# Designing a minibinder for a DUF1525 protein

The target is a DUF1525 domain-containing protein from Pseudomonadaceae, and the sequence used may be just one domain of it. The binding site is a mostly helical surface, with hydrophobic side chains bordered by charged residues and loops.

Target sequence: MNMNLIRNLCMALLIGVNTAHATNEPEVLLFTDRANEFIDNGGYPVIYLDEVLHLEEQLTQAISHFDLSEHMDAATVDAVRNQLSQVMDKQALMDAYAGLSLAWSLNITHVPAIVTRFPGERPLVSYGEYSVPESLGRVRN

Starting binder: MERRFRREAFLLLNAGEPSGDSRRYLKLDDEDDEQGRRYYRLVRMFYDLFQNNPDGSLDDVIEFFLIIQIFRLNQ

Predicted complex (target, then binder):
């Protein structure tokens, strides 16, 4: 998942849709974590909310031999920063935070979550559904 | 009945059992989850900074990561 994809999904959902002349097709966003994979995502991109924790855990492990505290001396701070500069993937971490921020803006409280917005309507959220085509089939009628 | 009302009723009726420990990364309106709210604020501030300055340096990202980790260590 990259930042541009998340931004495009966010803009499509937050600023509304194209003209009302289009189809009755909903906008769809998927949120989950790796412990709760969709069985069938219906071809929609999946936003993984645990990605931040995964990346932070890797970074924490990379600096686990330092004694981290509010009271680190300057030499320790410099050594920690140098280690992080060698291993941190800035864009991956930014993308992960963007996904989490989007979920918070939509008030997502559980996973898996399917967010569906039909033209002219508020977003609707379905929790605990692992097949997106089946979920969408039920809400269309 | 309105089609929207039927869709809303369906989503409420088919809200399945949530699984996994999702509370660790989702904002929850629970008075015992103050640490989650503080984490949310830190991450939101970090994201807003990068939205307004996408060319932000690696050093800035490192500093925010360390602030978040030291916040977590003080729990």

The binder has 75 residues in three helices, with a long loop after the first. All structures and outcomes here are computed predictions, not measurements. Each variant is made from the running best and compared with it. Edits are always to the binder, and the residues they touch are the target's.

## The second helix and the loop before it

What do Leu26 to Arg, Leu28 to Gln and Tyr47 to His do to binding? Loop residue Leu26 rests on target Thr109 and His110, Leu28 grazes Thr109, and second-helix Tyr47 lies against Met3, Ala98 and Ser101. They are predicted to impair it, and the starting design stays. No reliable pose emerges. All three edits trade away hydrophobic surface, a possible cause that cannot be pinned on any one.

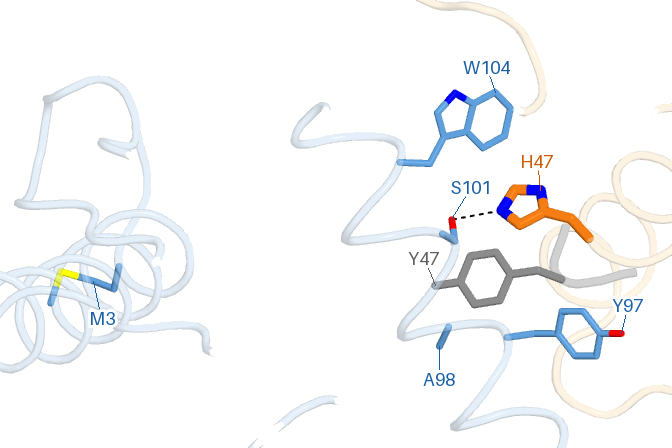
Tyr47 to His near target Met3, Ala98 and Ser101, with the old side chain gray, the new one orange and target residues blue. Only one of the repeated predictions is pictured each time, with dashes for its possible hydrogen bonds; only those that persist from model to model count as bonds in the text.

Do Arg6 to His, Arg24 to Met and Ser57 to Trp weaken or strengthen the association? First-helix Arg6 hydrogen-bonds to the backbone of target Asn141, while in the loops Arg24 touches Leu53 and Ser57 brushes Lys90. They weaken it in the prediction and are dropped. The binder cannot be placed with confidence, so the cause stays open.

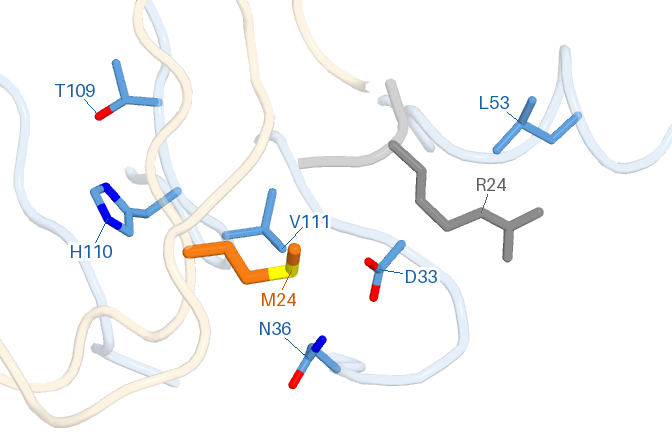
Arg24 to Met, overlaid on the earlier pose, near target Asp33, Leu53 and His110.

Would Tyr40 to Arg disrupt binding? This second-helix tyrosine leans on target Trp104. No, predicted binding improves, and the variant becomes the running best. Arg40 keeps that contact, perhaps because a positive charge suits an aromatic ring. The binder also gains hydrogen bonds from Ser22 to target Thr109's backbone and from its own Leu26 backbone to target Trp104.

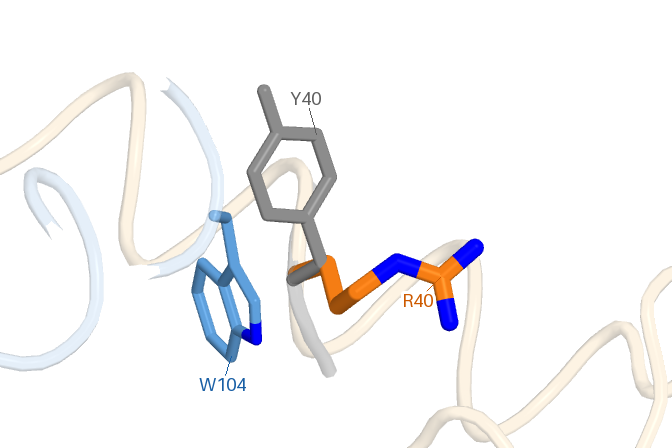
Tyr40 to Arg beside target Trp104.

How do Val43 to Leu, Phe50 to Leu and Arg72 to Leu affect binding? In the second helix, Val43 touches target Tyr97 and Trp104, and Phe50 touches Met3 and Met94. Third-helix Arg72 forms a salt bridge with Glu56. Modelled binding suffers, so the running best stands. The pose shifts, Leu43 loses target Trp104, and Leu50 trades Met3 for Lys90 and Leu93. Leucine cannot replace Arg72's salt bridge, which may contribute.

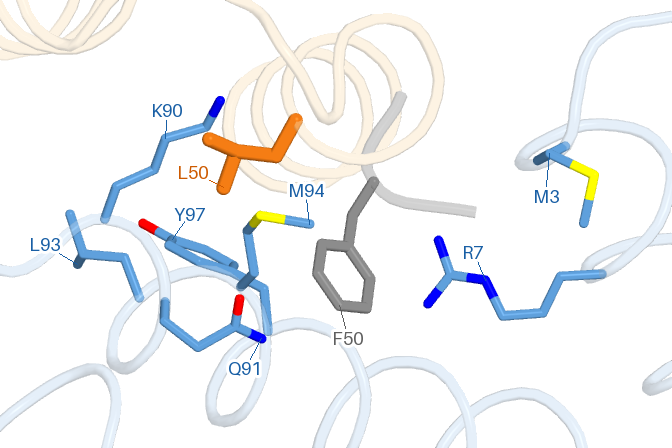
Phe50 to Leu among target Met3, Lys90, Leu93 and Met94.

Is the association weaker or stronger with Glu8 to Arg, Leu26 to Arg and Phe50 to Ile? First-helix Glu8 has no steady partner, Leu26 touches target Thr109 and bonds to Trp104 through its backbone, and Phe50 meets Met3 and Met94. It is predicted to be weaker, and the edits are discarded. In a shifted pose, Arg26 pairs with target Asp33 and makes a backbone bond with Val111. However, Ile50 keeps only Met94, and binder Ser19 and Ser22 lose hydrogen bonds, which may offset those gains.

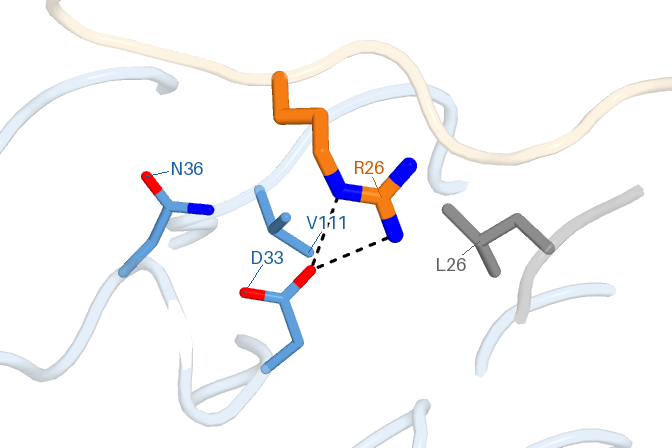
Leu26 to Arg near target Asp33, Asn36 and Val111, with the old binder overlaid on the new pose.

## The third helix and its neighbours

Would Glu2 to Tyr, Leu12 to Thr and Ile62 to Met disrupt binding? The first two positions, in the first helix, lack steady contacts, while third-helix Ile62 nestles against target Arg81, Leu84, Ser85 and Met88. Yes, computed binding declines, and none is kept. Met62 retains all those partners, so the edited residues' contacts offer no explanation. Elsewhere, binder Ser19 and Ser22 lose hydrogen bonds, though Glu63 gains a salt bridge with target Arg81.

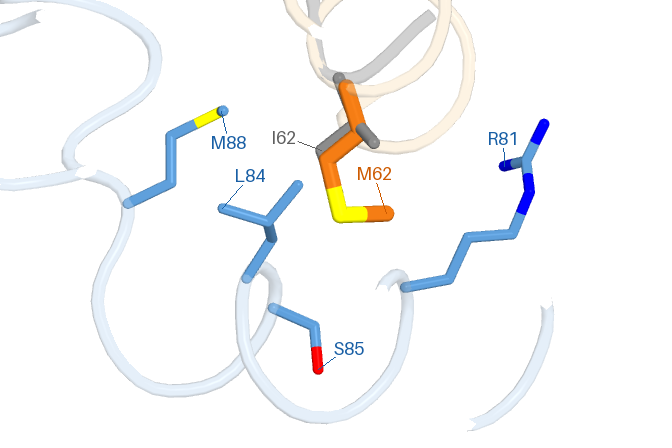
Ile62 to Met against target Arg81, Leu84, Ser85 and Met88.

What happens to binding with Glu8 to Asp, Phe50 to Met and Asn74 to Arg? Glu8 has no lasting contact, Phe50 touches target Met3 and Met94, and Asn74, ending the third helix, hydrogen-bonds to Glu70. Predicted binding is about the same, so the running best stays. Met50 holds target Met94, and Arg74 forms a salt bridge with Glu70, possibly just exchanging one polar link for another.

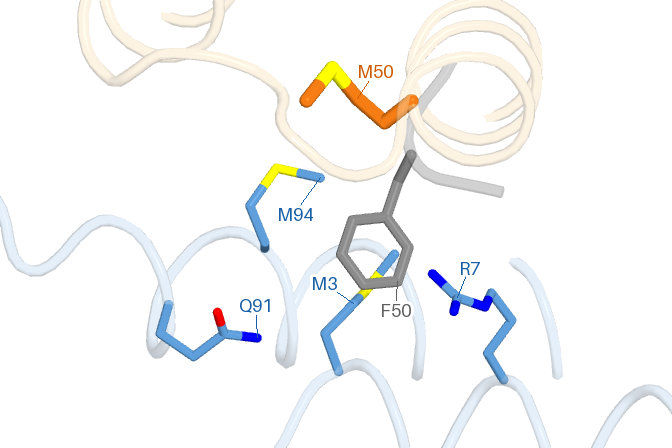
Phe50 to Met near target Met3 and Met94.

Do Leu12 to Met, Tyr39 to Arg and Leu58 to Phe loosen or tighten the association? Leu12 has no steady partner, second-helix Tyr39 hydrogen-bonds to target Glu56 and rests on Trp104, and third-helix Leu58 fits against Ser85, Met88 and Lys90. They are predicted to loosen it greatly and are set aside. No dependable pose results. Losing Tyr39's double role or crowding position 58 could be responsible.

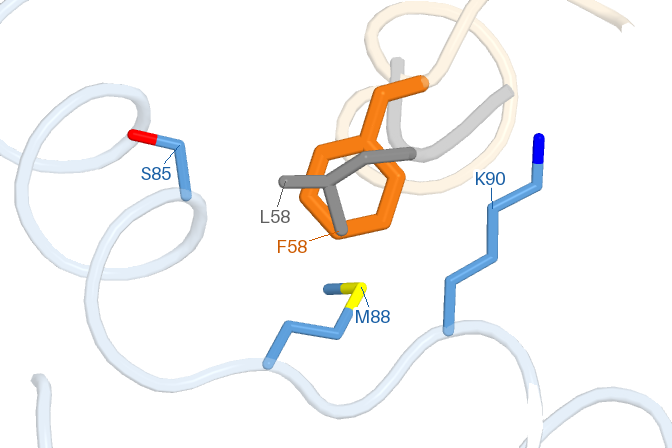
Leu58 to Phe beside target Ser85, Met88 and Lys90.

Would binding be disrupted by Phe5 to Trp, Tyr39 to Asn and Phe65 to Glu? First-helix Phe5 lacks steady contacts, Tyr39 links target Glu56 and Trp104, and third-helix Phe65 lies among Glu56, Leu59, Leu84, Met88 and Leu93. Yes, modelled binding weakens, and the running best holds. The pose moves and Trp5 reaches target Leu29, but Asn39 loses both partners. Glu65 puts negative charge near target Glu56 and among hydrophobic side chains, probably a poor match.

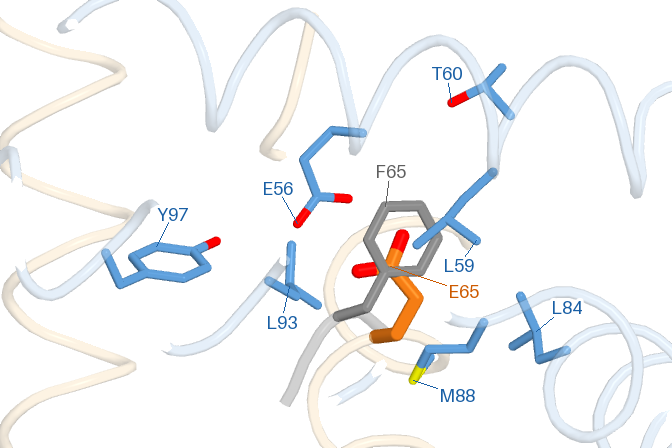
Phe65 to Glu near target Glu56, Leu59, Leu84 and Met88.

What do Glu2 to Ala, Leu26 to Ser and Leu66 to Tyr do to binding? Glu2 touches nothing steadily, Leu26 contacts target Trp104 and Thr109, and third-helix Leu66 sits on Val80 and Leu84. They severely impair predicted binding and go no further. The binder's placement becomes uncertain. Serine may offer the loop too little surface, or tyrosine may fit poorly in Leu66's place.

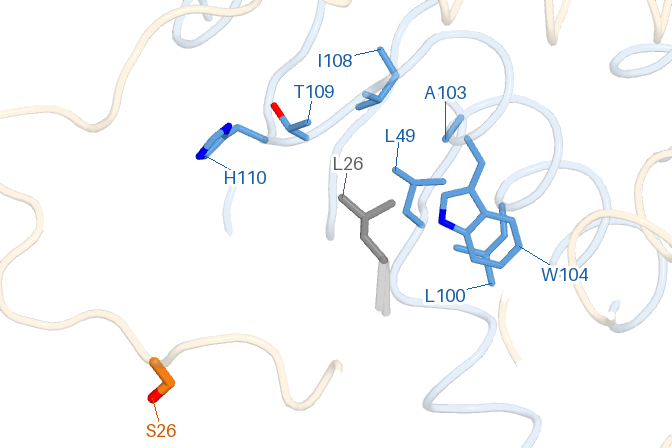
Leu26 to Ser, overlaid on the earlier pose, near target Trp104, Thr109 and His110.

Do Arg44 to Lys, Phe46 to Glu and Gln51 to Phe weaken or strengthen the association? Along the second helix, Arg44 touches target Trp104, Phe46 covers Met94 and Tyr97, and Gln51 meets Arg7. They weaken it sharply in the prediction and are not retained. With no trustworthy pose, the reason is uncertain, but putting a charge on Phe46's hydrophobic patch is a plausible suspect.

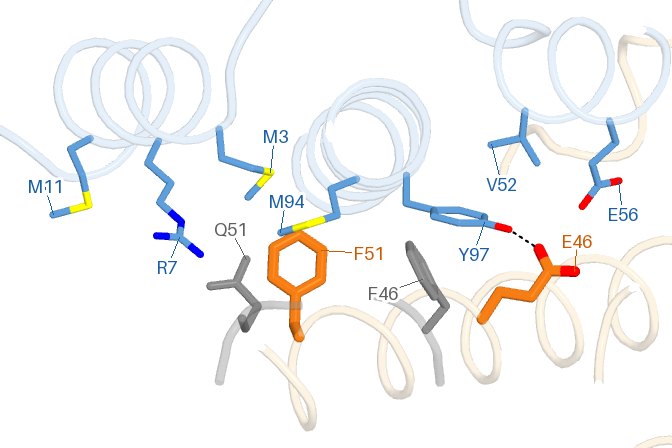
Phe46 to Glu and Gln51 to Phe near target Arg7, Met94 and Tyr97.

Would Glu8 to Lys, Tyr25 to Ile and Phe65 to Trp disrupt binding? Glu8 has no regular partner, loop residue Tyr25 hydrogen-bonds to target Asp33 and touches Leu49, Asp50, Leu53 and Leu100, and Phe65 occupies the patch around Leu59 and Leu84. No, predicted binding looks undisturbed, and the running best remains. Ile25 loses target Asp33 and Leu49, while Trp65 adds Ile63 and a hydrogen bond to Tyr97. These changes may cancel.

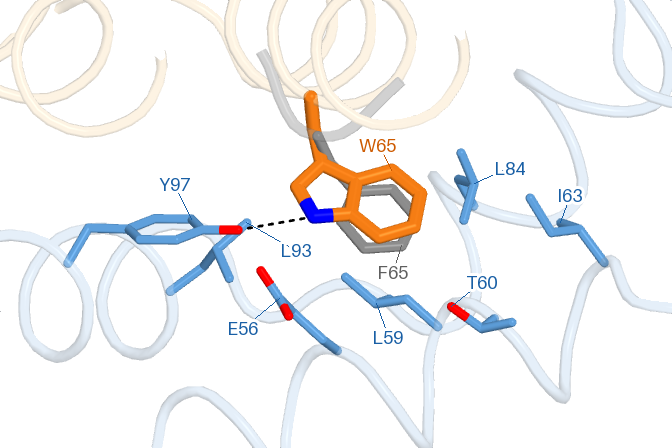
Phe65 to Trp among target Leu59, Ile63, Leu84 and Tyr97.

## Around the turn between the second and third helices

How does binding respond to Gln35 to Ala and Pro54 to Asp? Second-helix Gln35 has no steady contact, and Pro54, in the turn, only skims target Asn4, Arg7 and Met94. Binding is predicted to improve, and both edits enter the running best. Ala35 still has no partner, whereas Asp54 forms a salt bridge with target Arg7. That charge pairing is the likelier reason, though neither edit is tested alone.

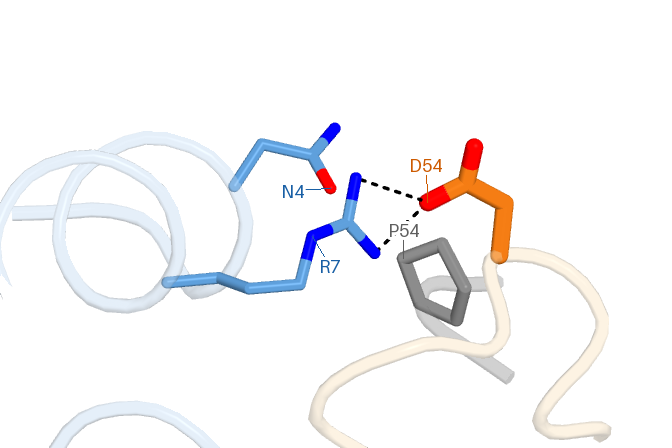
Pro54 to Asp near target Asn4 and Arg7.

Does Phe50 to Met by itself weaken or strengthen the association? Phe50 now rests on target Met94. It does neither in the prediction, so the running best is unchanged. Met50 keeps the same partner, suggesting that a flexible hydrophobic chain can stand in for the ring.

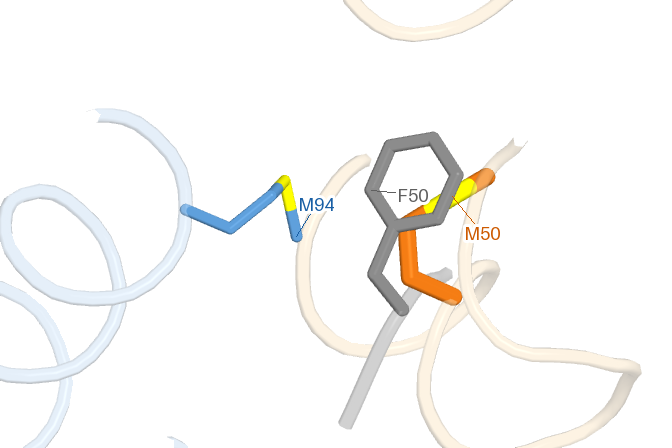
Phe50 to Met against target Met94.

Would Leu28 to Phe, Leu66 to Ala and Ile68 to Thr disrupt binding? Leu28 touches target Thr109, Leu66 covers Val80 and Leu84, and third-helix Ile68 meets Tyr97. Yes, computed binding falls steeply, and the edits are abandoned. No convincing pose forms. Alanine and threonine strip hydrophobic surface from the third helix, which may matter, as may the extra bulk at position 28.

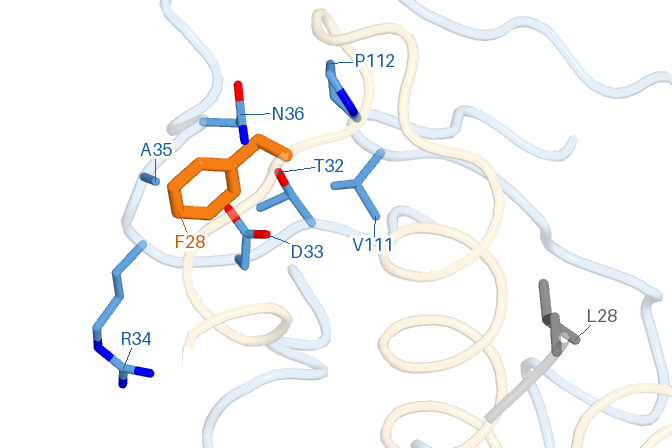
Leu28 to Phe, overlaid on the earlier pose, near target Asp33, Asn36 and Val111.

What do Ser57 to Ala, Ile68 to Leu and Gln69 to His do to binding? Ser57 brushes target Lys90, Ile68 rests on Tyr97, and third-helix Gln69 lightly touches Glu56, Thr60 and Tyr97. They impair predicted binding, leaving the running best in place. Ala57 still brushes target Lys90, and His69 settles against Thr60, Ile63 and Leu68. However, the binder's new Leu68 only grazes target Tyr97, and Phe65 loses Met88 and Leu93, suggesting a looser hydrophobic fit.

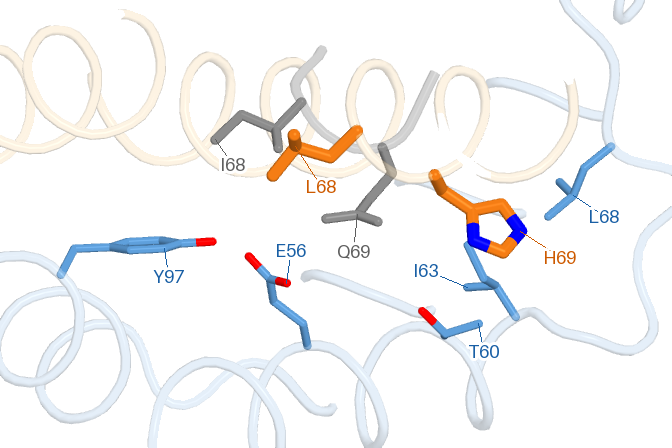
Gln69 to His and Ile68 to Leu near target Thr60, Ile63, Leu68 and Tyr97.

## The loops and the second helix

Do Leu26 to Arg, Phe50 to Met and Gly56 to Ile weaken or strengthen the association? Leu26 contacts target Trp104 and Thr109, Phe50 touches Met94, and Gly56, in the turn, bonds to Lys90 through its backbone. They strengthen it in the prediction, giving a new running best. The pose shifts, and the first helix loses contacts. Arg26 pairs with target Asp33 and makes a backbone bond with Val111, Met50 spans Met3, Met94 and Ala98, and Ile56 keeps the Lys90 bond while adding Met94. Since Arg26 also appears in poorer variants and Met50 alone is neutral, the gain may depend on Ile56 or on the combination.

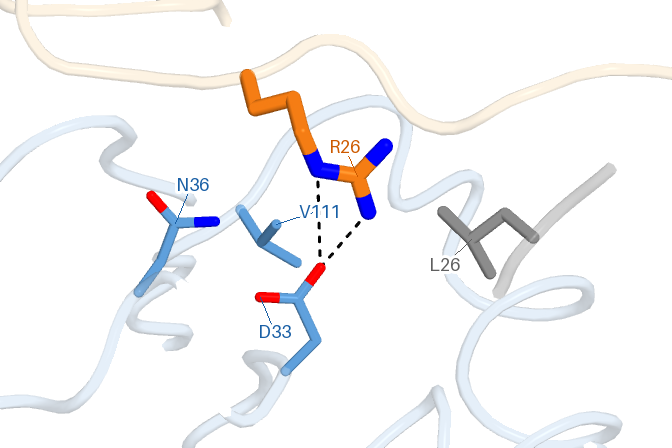
Leu26 to Arg near target Asp33, Asn36 and Val111, with the old binder overlaid on the new pose.

Would Tyr25 to Pro, Lys27 to Arg and Arg44 to Asp disrupt binding? In the long loop, Tyr25 now touches target His110 and Gly128, and Lys27 touches His110, while Arg44 leans on Trp104. No, they enhance predicted binding and are carried forward. The pose shifts again. Pro25 has no steady contact, Arg27 skims target Thr109 and His110, and Asp44 hydrogen-bonds to Ser101. That bond may help, or proline may stiffen the loop, but the contacts do not settle it.

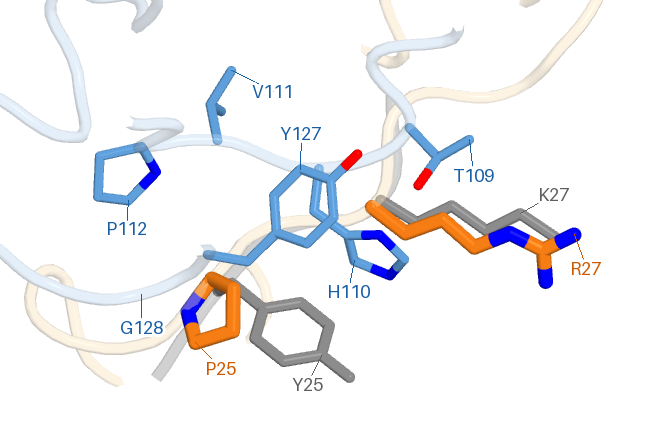
Tyr25 to Pro and Lys27 to Arg near target Thr109, His110 and Gly128.

## What this target wants from a binder

This last variant is the overall best, with a confidently modelled interface and far better predicted binding than the start. It carries Pro25, Arg26, Arg27, Ala35, Arg40, Asp44, Met50, Asp54 and Ile56.

Final binder: MERRFRREAFLLLNAGEPSGDSRRPRRLDDEDDEAGRRYRRLVDMFYDLMQNNDDISLDDVIEFFLIIQIFRLNQ

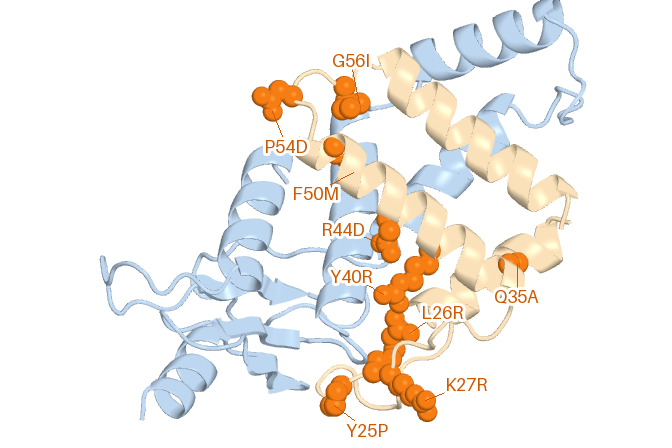
The final complex, with the target pale blue, the binder pale orange and side chains that differ from the start as orange spheres.

The predictions favor a hydrophobic face across the binder's second and third helices. Val43, Phe46, Tyr47, Met50 and Ile56 cover the target's stretch around Met94, Tyr97 and Ala98. Leu58, Val61, Ile62, Phe65 and Leu66 cover the patch around target Val80, Leu84 and Met88. Position 50 appears to accept phenylalanine or methionine, and position 65 a large aromatic ring.

Around that face, they favor matched polar partners. Binder Arg40 and Tyr39 lie on target Trp104, with Tyr39 also bonding to Glu56, and binder Asp44 bonds to Ser101. Salt bridges join binder Arg26, Asp54, Glu63 and Arg72 to target Asp33, Arg7, Arg81 and Glu56, respectively.

The predictions caution against acidic residues at binder positions 46 and 65, branched aliphatic ones at 50, and replacing Leu28, Tyr39, Leu66 or Ile68. These warnings all come from combined edits, so each is tentative. A new salt bridge is no guarantee of better predicted binding, and it seems most useful when the hydrophobic fit is preserved.